# Shaping a minibinder against a halobacterial cupin

The target is a cupin domain-containing protein from Halobacteria: MVHESVLELALEMADGEREHEVIVDRDSMTVEIGKYPGDTTELRNPHTEDEIYYIIEGEGKIRVGDTVHDVKAGDMVFVERGTEHDFFDIREPITTLIVLAGKEEHSSYAIRDS

The starting binder has 70 residues: GDESEDEEALDQLIDQLDDLIAQLAAIRKNSGGDPAVVYNPDDPGPPDPVAKIFAKIVAALAQLAQLLMQ

Folding the sequences together gives this model.
Amino acid sequence: MVHESVLELALEMADGEREHEVIVDRDSMTVEIGKYPGDTTELRNPHTEDEIYYIIEGEGKIRVGDTVHDVKAGDMVFVERGTEHDFFDIREPITTLIVLAGKEEHSSYAIRDS
Amino acid sequence: GDESEDEEALDQLIDQLDDLIAQLAAIRKNSGGDPAVVYNPDDPGPPDPVAKIFAKIVAALAQLAQLLMQ
């Protein structure tokens, strides 16, 4: 069966997990709507892009690395690429815009692994 | 009609976001910053170039959210 709101990497998420729907898909960025109903949220990977969350509804916390921040409707969270994060202690189900920016796929010539 | 106006508004908001995000990336490359920043419009903290861009991004995202969620 087709899952209309599932973004790219999400396999069938367990009940109570995040839901995502892609709204805008440009070369420079992607905008999604995401929902986080409870604490059982898997980390969002990969982290090849910077992420911006804008909280539309809800209240909870976000863990970024080993720091914790309160979030509520109206707040924005910027997460630099490569930074592990997840929403938790969700007191009110969160609905958020998610912007993925700074993608790596445009001819990244300067890969210097040697 | 009304849908055409919504599409134009959406395109304009996305273009604005694109530009603001590019500006943010440039500032962070030059000055660094925390790997995560929570911006609260009710308590934005000290005025600085990053906070000003965050405020503009939040305003654009709020408008986008209203357009998409109506």

The site is largely a hydrophobic sheet surface, including target I52, Y54, M76, F78 and L97, with charged residues such as R26, K72 and E80 around it. Two binder helices cover this surface, while a short strand between them pairs with the target backbone at M76 and F78.

All structures and binding outcomes here are computed, not measured. Each mutant is compared with the parent sequence, the best design so far.

## 1. L64M

By the model's reckoning, the L64M mutant binds about as well as the parent sequence. Leucine in the binder's second helix rests against target L97, and methionine does the same, suggesting that either hydrophobic shape serves. L64 stays.

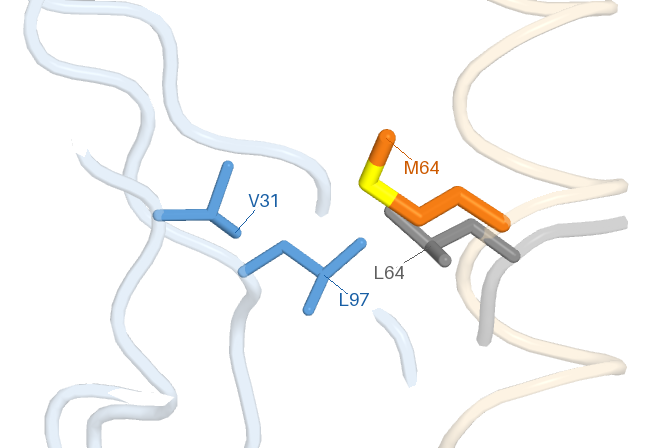
L64M beside target V31 and L97, with the old side chain gray, the new one orange and target residues blue. The close-ups each come from a single predicted structure, whose polar contacts are dashed; some don't hold up in repeat predictions, and the text doesn't count them.

## 2. L61V

Incorporating L61V is predicted to reduce affinity. This second-helix leucine touches target Y54 and L97. Valine keeps Y54 but trades L97 for M76, and the binder shifts. The shorter, branched side chain probably fills this hydrophobic patch less well, so L61 is retained.

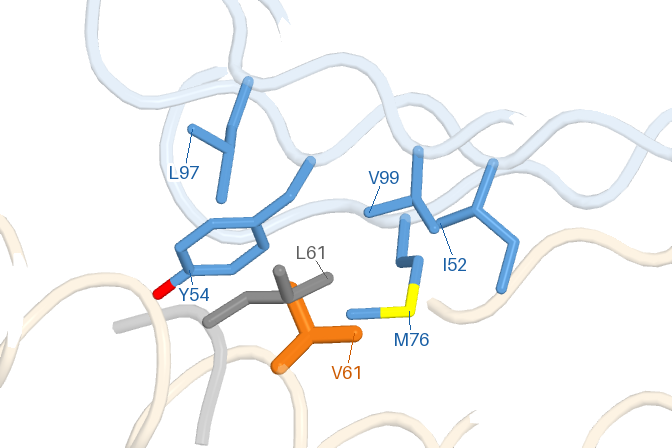
L61V with target I52, Y54, M76, L97 and V99.

## 3. L17F

In the computational screen, L17F is predicted to weaken binding greatly. Leucine in the first helix meets target M29, and phenylalanine reaches V99 as well. However, binder L61 loses target L97, and binder A65 loses target I56. The ring may be too bulky for both helices to seat properly, and it is discarded.

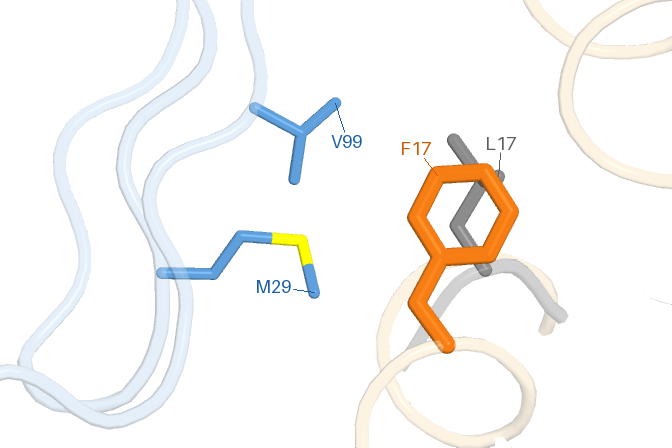
L17F with target M29 and V99.

## 4. P35A

Introduced into this binder, P35A is a neutral change for predicted binding. Alanine, in the loop before the strand, gives up proline's contact with target T83 but preserves the backbone hydrogen bond to target E80. The ring seems dispensable, though the parent keeps it.

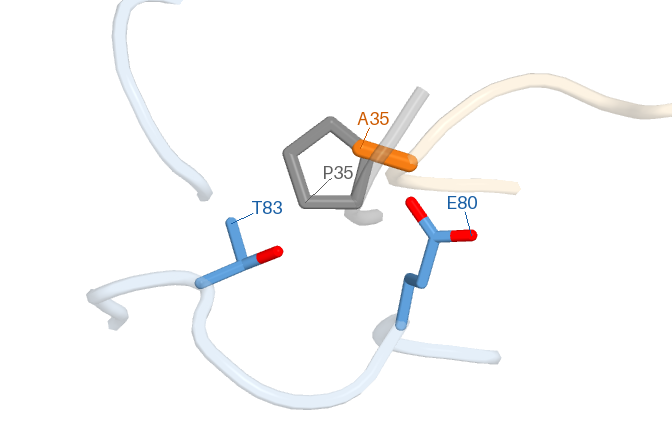
P35A with target E80 and T83.

## 5. I14L

The model rates I14L about equal to the parent sequence. Both isomers lie against target V24, R26 and M29 from the first helix. Neighboring contacts rearrange a little, but the branching pattern appears unimportant here. I14 remains.

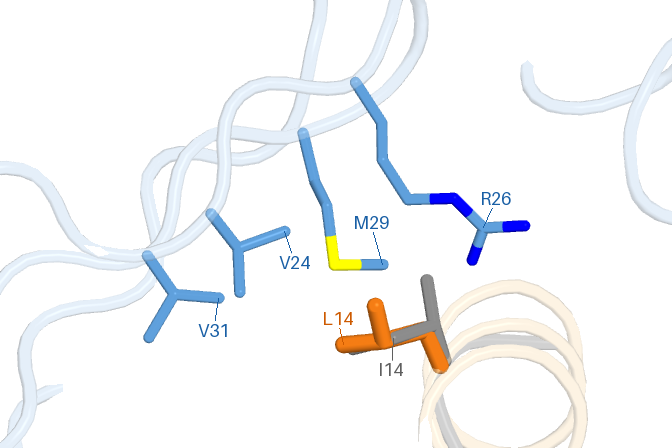
I14L with target V24, R26, M29 and V31, the old binder laid onto the new pose.

## 6. L17A

Incorporating L17A is expected to lower affinity. Alanine still touches target M29, but offers much less hydrophobic surface. Together with L17F, this suggests a space suited to a medium-sized side chain, with too much bulk costing more than too little. Leucine stays.

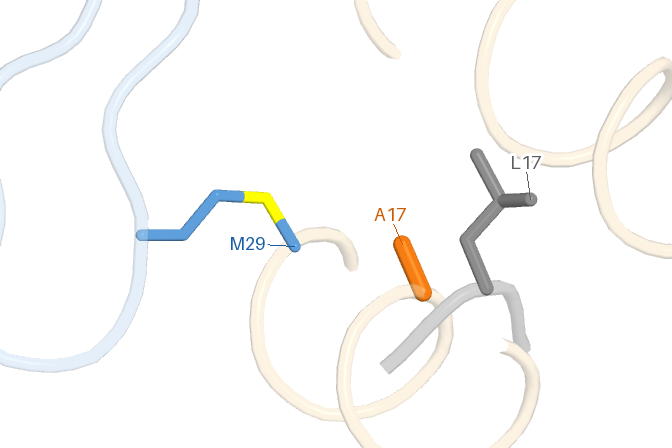
L17A with target M29.

## 7. D11F

D11F is predicted to leave binding essentially unchanged. This first-helix aspartate only grazes target R26, and phenylalanine finds no lasting partner. A hydrophobic ring presumably adds little with nothing to bury against. Binder D42 also loses its salt bridge to target K72, with no evident net cost. D11 is kept.

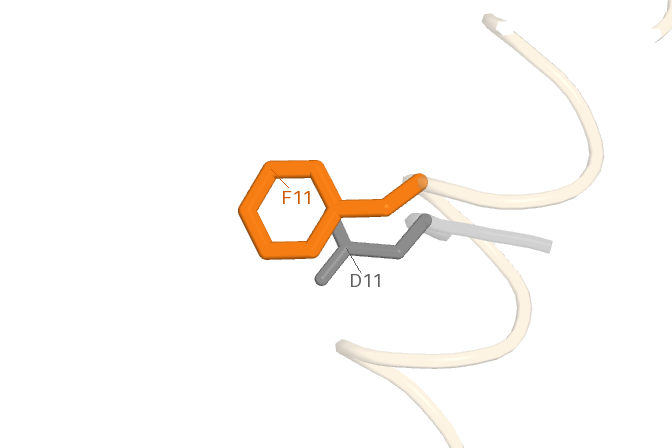
D11F, with no target residue close enough to be drawn.

## 8. V38H

In this binder, V38H is a setback for predicted binding. The strand valine nestles against target H69 and V77. Histidine keeps H69 and hydrogen-bonds to target D75 and the D70 backbone, but loses V77. The new polar bonds, which must compete with water, apparently cannot replace that hydrophobic fit. V38 stays.

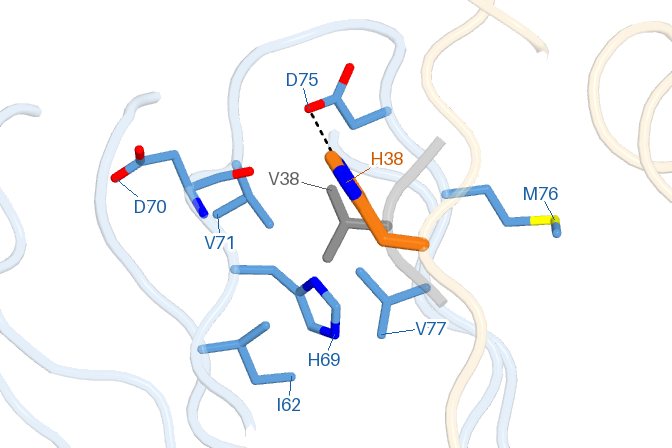
V38H with target I62, H69, D70, V71, D75, M76 and V77.

## 9. L68K

By the model's reckoning, L68K is a weaker binder than the parent sequence. Near the end of the second helix, leucine touches target I23, whereas lysine merely brushes target E4 and S5. The binder moves, and its L64 and A65 lose their contacts with target L97 and I56. Leucine probably anchors this helix end, and it is retained.

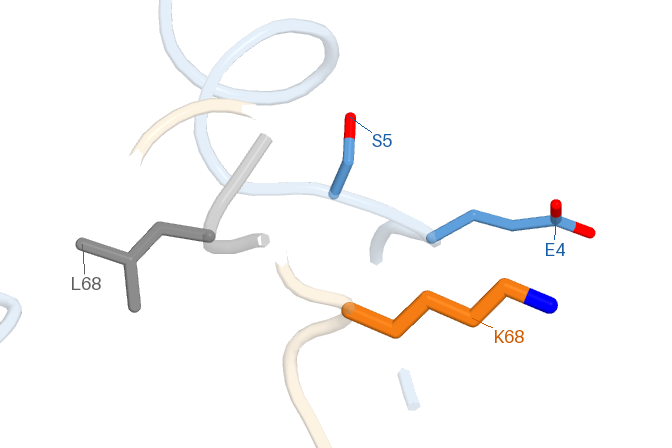
L68K with target E4 and S5, the old binder laid onto the new pose.

## 10. N40K

Incorporating N40K is predicted to boost affinity. Just beyond the binder strand, asparagine simply leans on target D75. Lysine forms a salt bridge with that residue and a hydrogen bond to the target D70 backbone, so its reach and positive charge likely suit this acidic spot.

The pose also shifts. Binder D11 replaces D15 as a partner of target R26, binder I21 gains target F78 and V99, and binder D18 loses its hydrogen bond to target S28. This mutant becomes the parent sequence.

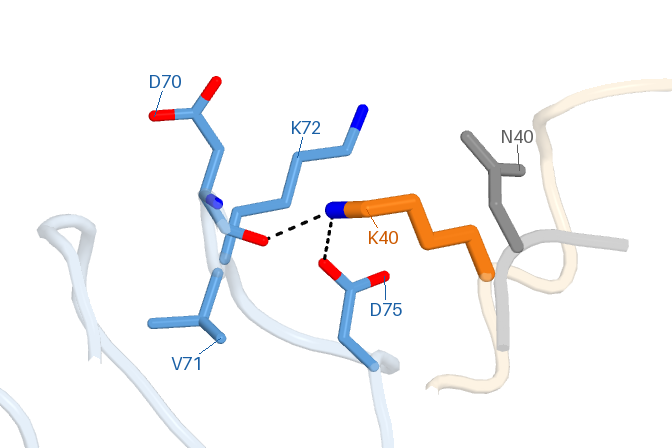
N40K with target D70, V71, K72 and D75.

## 11. L64I

L64I is predicted to have little effect on binding. In the new parent, L64 touches target V24, while isoleucine meets target L97 in a shifted pose. As with methionine, one hydrophobic side chain seems able to stand in for another. The parent is unchanged.

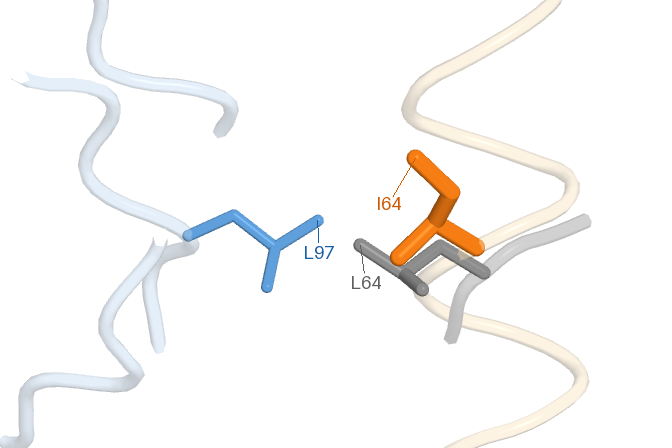
L64I with target L97, the old binder laid onto the new pose.

## 12. A25R

A25R is a neutral change for modelled binding. Alanine in the first helix touches target F78. Arginine keeps that contact and forms a salt bridge with target D50, but also lies against the positively charged target R81. Attraction and repulsion may cancel, and A25 stays.

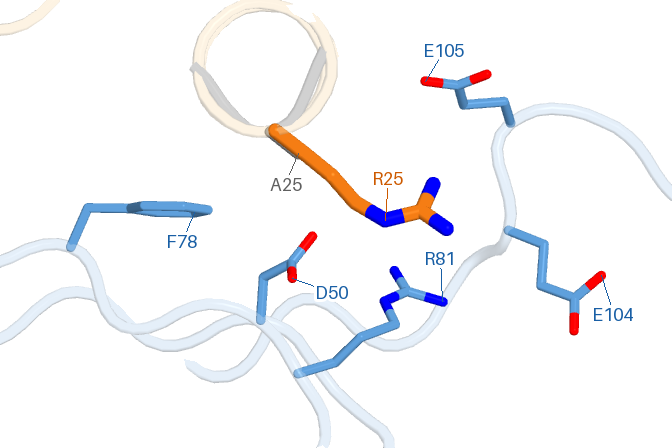
A25R with target D50, F78, R81, E104 and E105.

## 13. P35G

The model finds P35G about as good a binder as the parent sequence. Glycine sheds proline's contacts with target V64 and T83, while the backbone hydrogen bond to target E80 survives. As with alanine, this suggests that the position contributes mainly through its backbone. Proline remains.

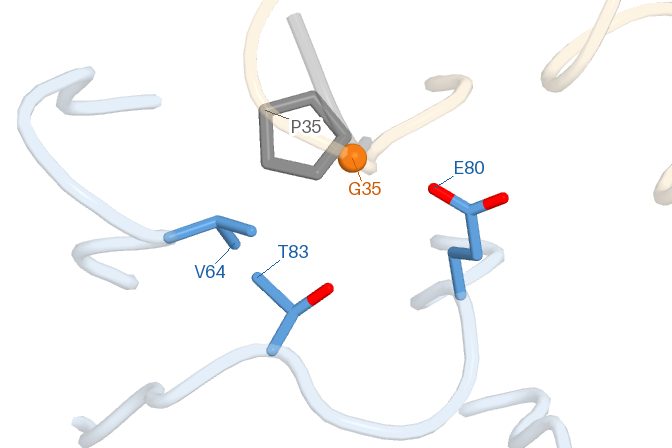
P35G with target V64, E80 and T83.

## 14. M69R

Incorporating M69R is not expected to alter affinity appreciably. At the tip of the second helix, methionine lies along target S5, E8 and L9. Arginine gives up S5, keeps the others and forms salt bridges with target E8 and E12. These pairs may be too exposed to water to yield a net gain. M69 is kept.

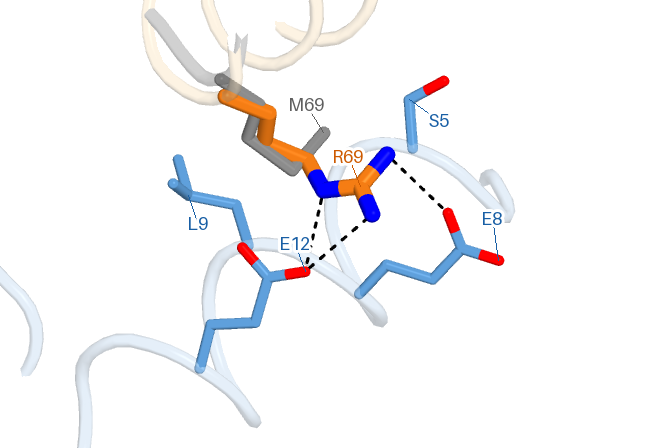
M69R with target S5, E8, L9 and E12.

## 15. D34L

D34L is predicted to weaken binding. In the loop before the strand, aspartate hydrogen-bonds to target T67 and H69. Leucine's side chain cannot do so, and the residue instead bonds to target E80 through its backbone. The pose shifts, and binder I21 and A25 lose target F78. Aspartate probably helps position the loop, and it stays.

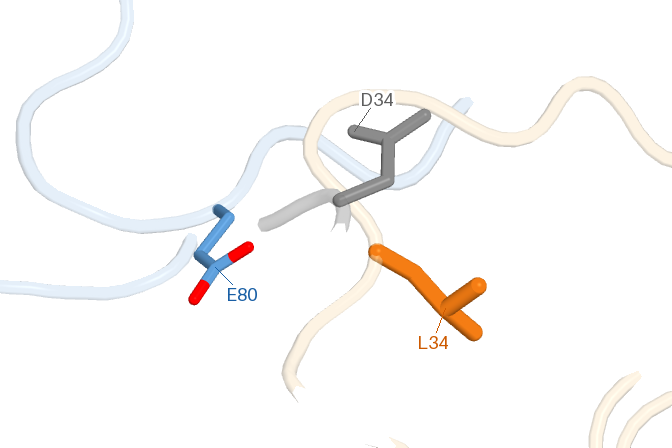
D34L with target E80, the old binder laid onto the new pose.

## 16. D18N

Introduced into this binder, D18N is an improvement for predicted binding. In the parent, this first-helix aspartate only skims target S28, M29, A101 and G102. Asparagine hydrogen-bonds to both the side chain and backbone of S28. Its neutral amide can donate hydrogen bonds, which a charged aspartate cannot, and this plausibly explains the gain. Elsewhere, binder E7 gains a salt bridge to target R26, while binder I21 loses target V99. The mutation is carried forward.

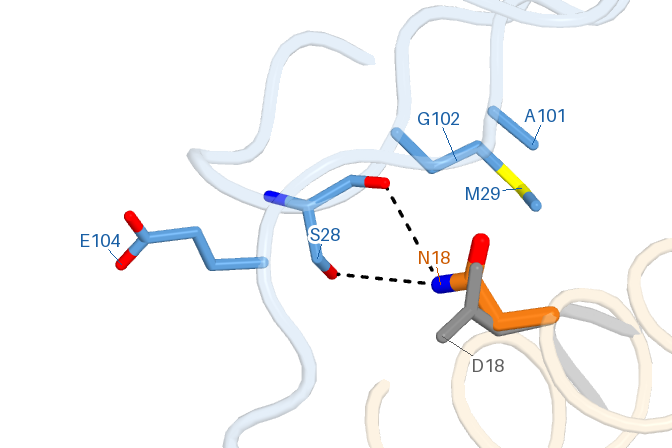
D18N with target S28, M29, A101, G102 and E104.

## The resulting design

The best design carries D18N+N40K: GDESEDEEALDQLIDQLNDLIAQLAAIRKNSGGDPAVVYKPDDPGPPDPVAKIFAKIVAALAQLAQLLMQ

It is predicted to bind far better than the starting sequence, and its interface is modelled with confidence.

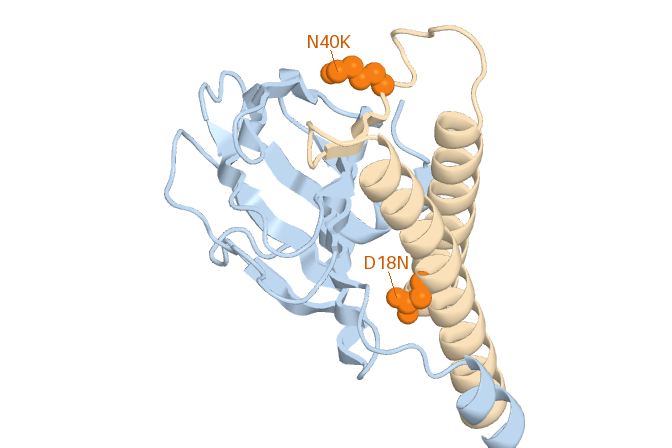
The final complex, with the target pale blue, the binder pale orange and side chains that differ from the start as orange spheres.

## What this target wants

The predictions favor a hydrophobic core held beside a paired strand. Binder V37 and Y39 bond to the target backbone at F78 and M76, while I21, L24 and A25 cover target F78, and F54, I57 and V58 cover target M76, although most of these positions are untested. The mutants support leucine at binder positions 17, 61 and 68, and valine at 38. Positions 14 and 64 accept similar hydrophobic residues, and 35 tolerates small ones.

Around that core, the predictions favor precisely placed polar groups: lysine at binder position 40 for target D75 and the D70 backbone, asparagine at 18 for target S28, and aspartate at 34 for target T67 and H69. Acidic residues on the first helix face target R26, though the partner varies.

The models argue against enlarging or shrinking binder L17, shortening L61, making V38 or L68 polar, and making D34 hydrophobic. Extra contacts alone are a poor guide, since arginine at binder position 25 or 69 adds salt bridges without a predicted gain.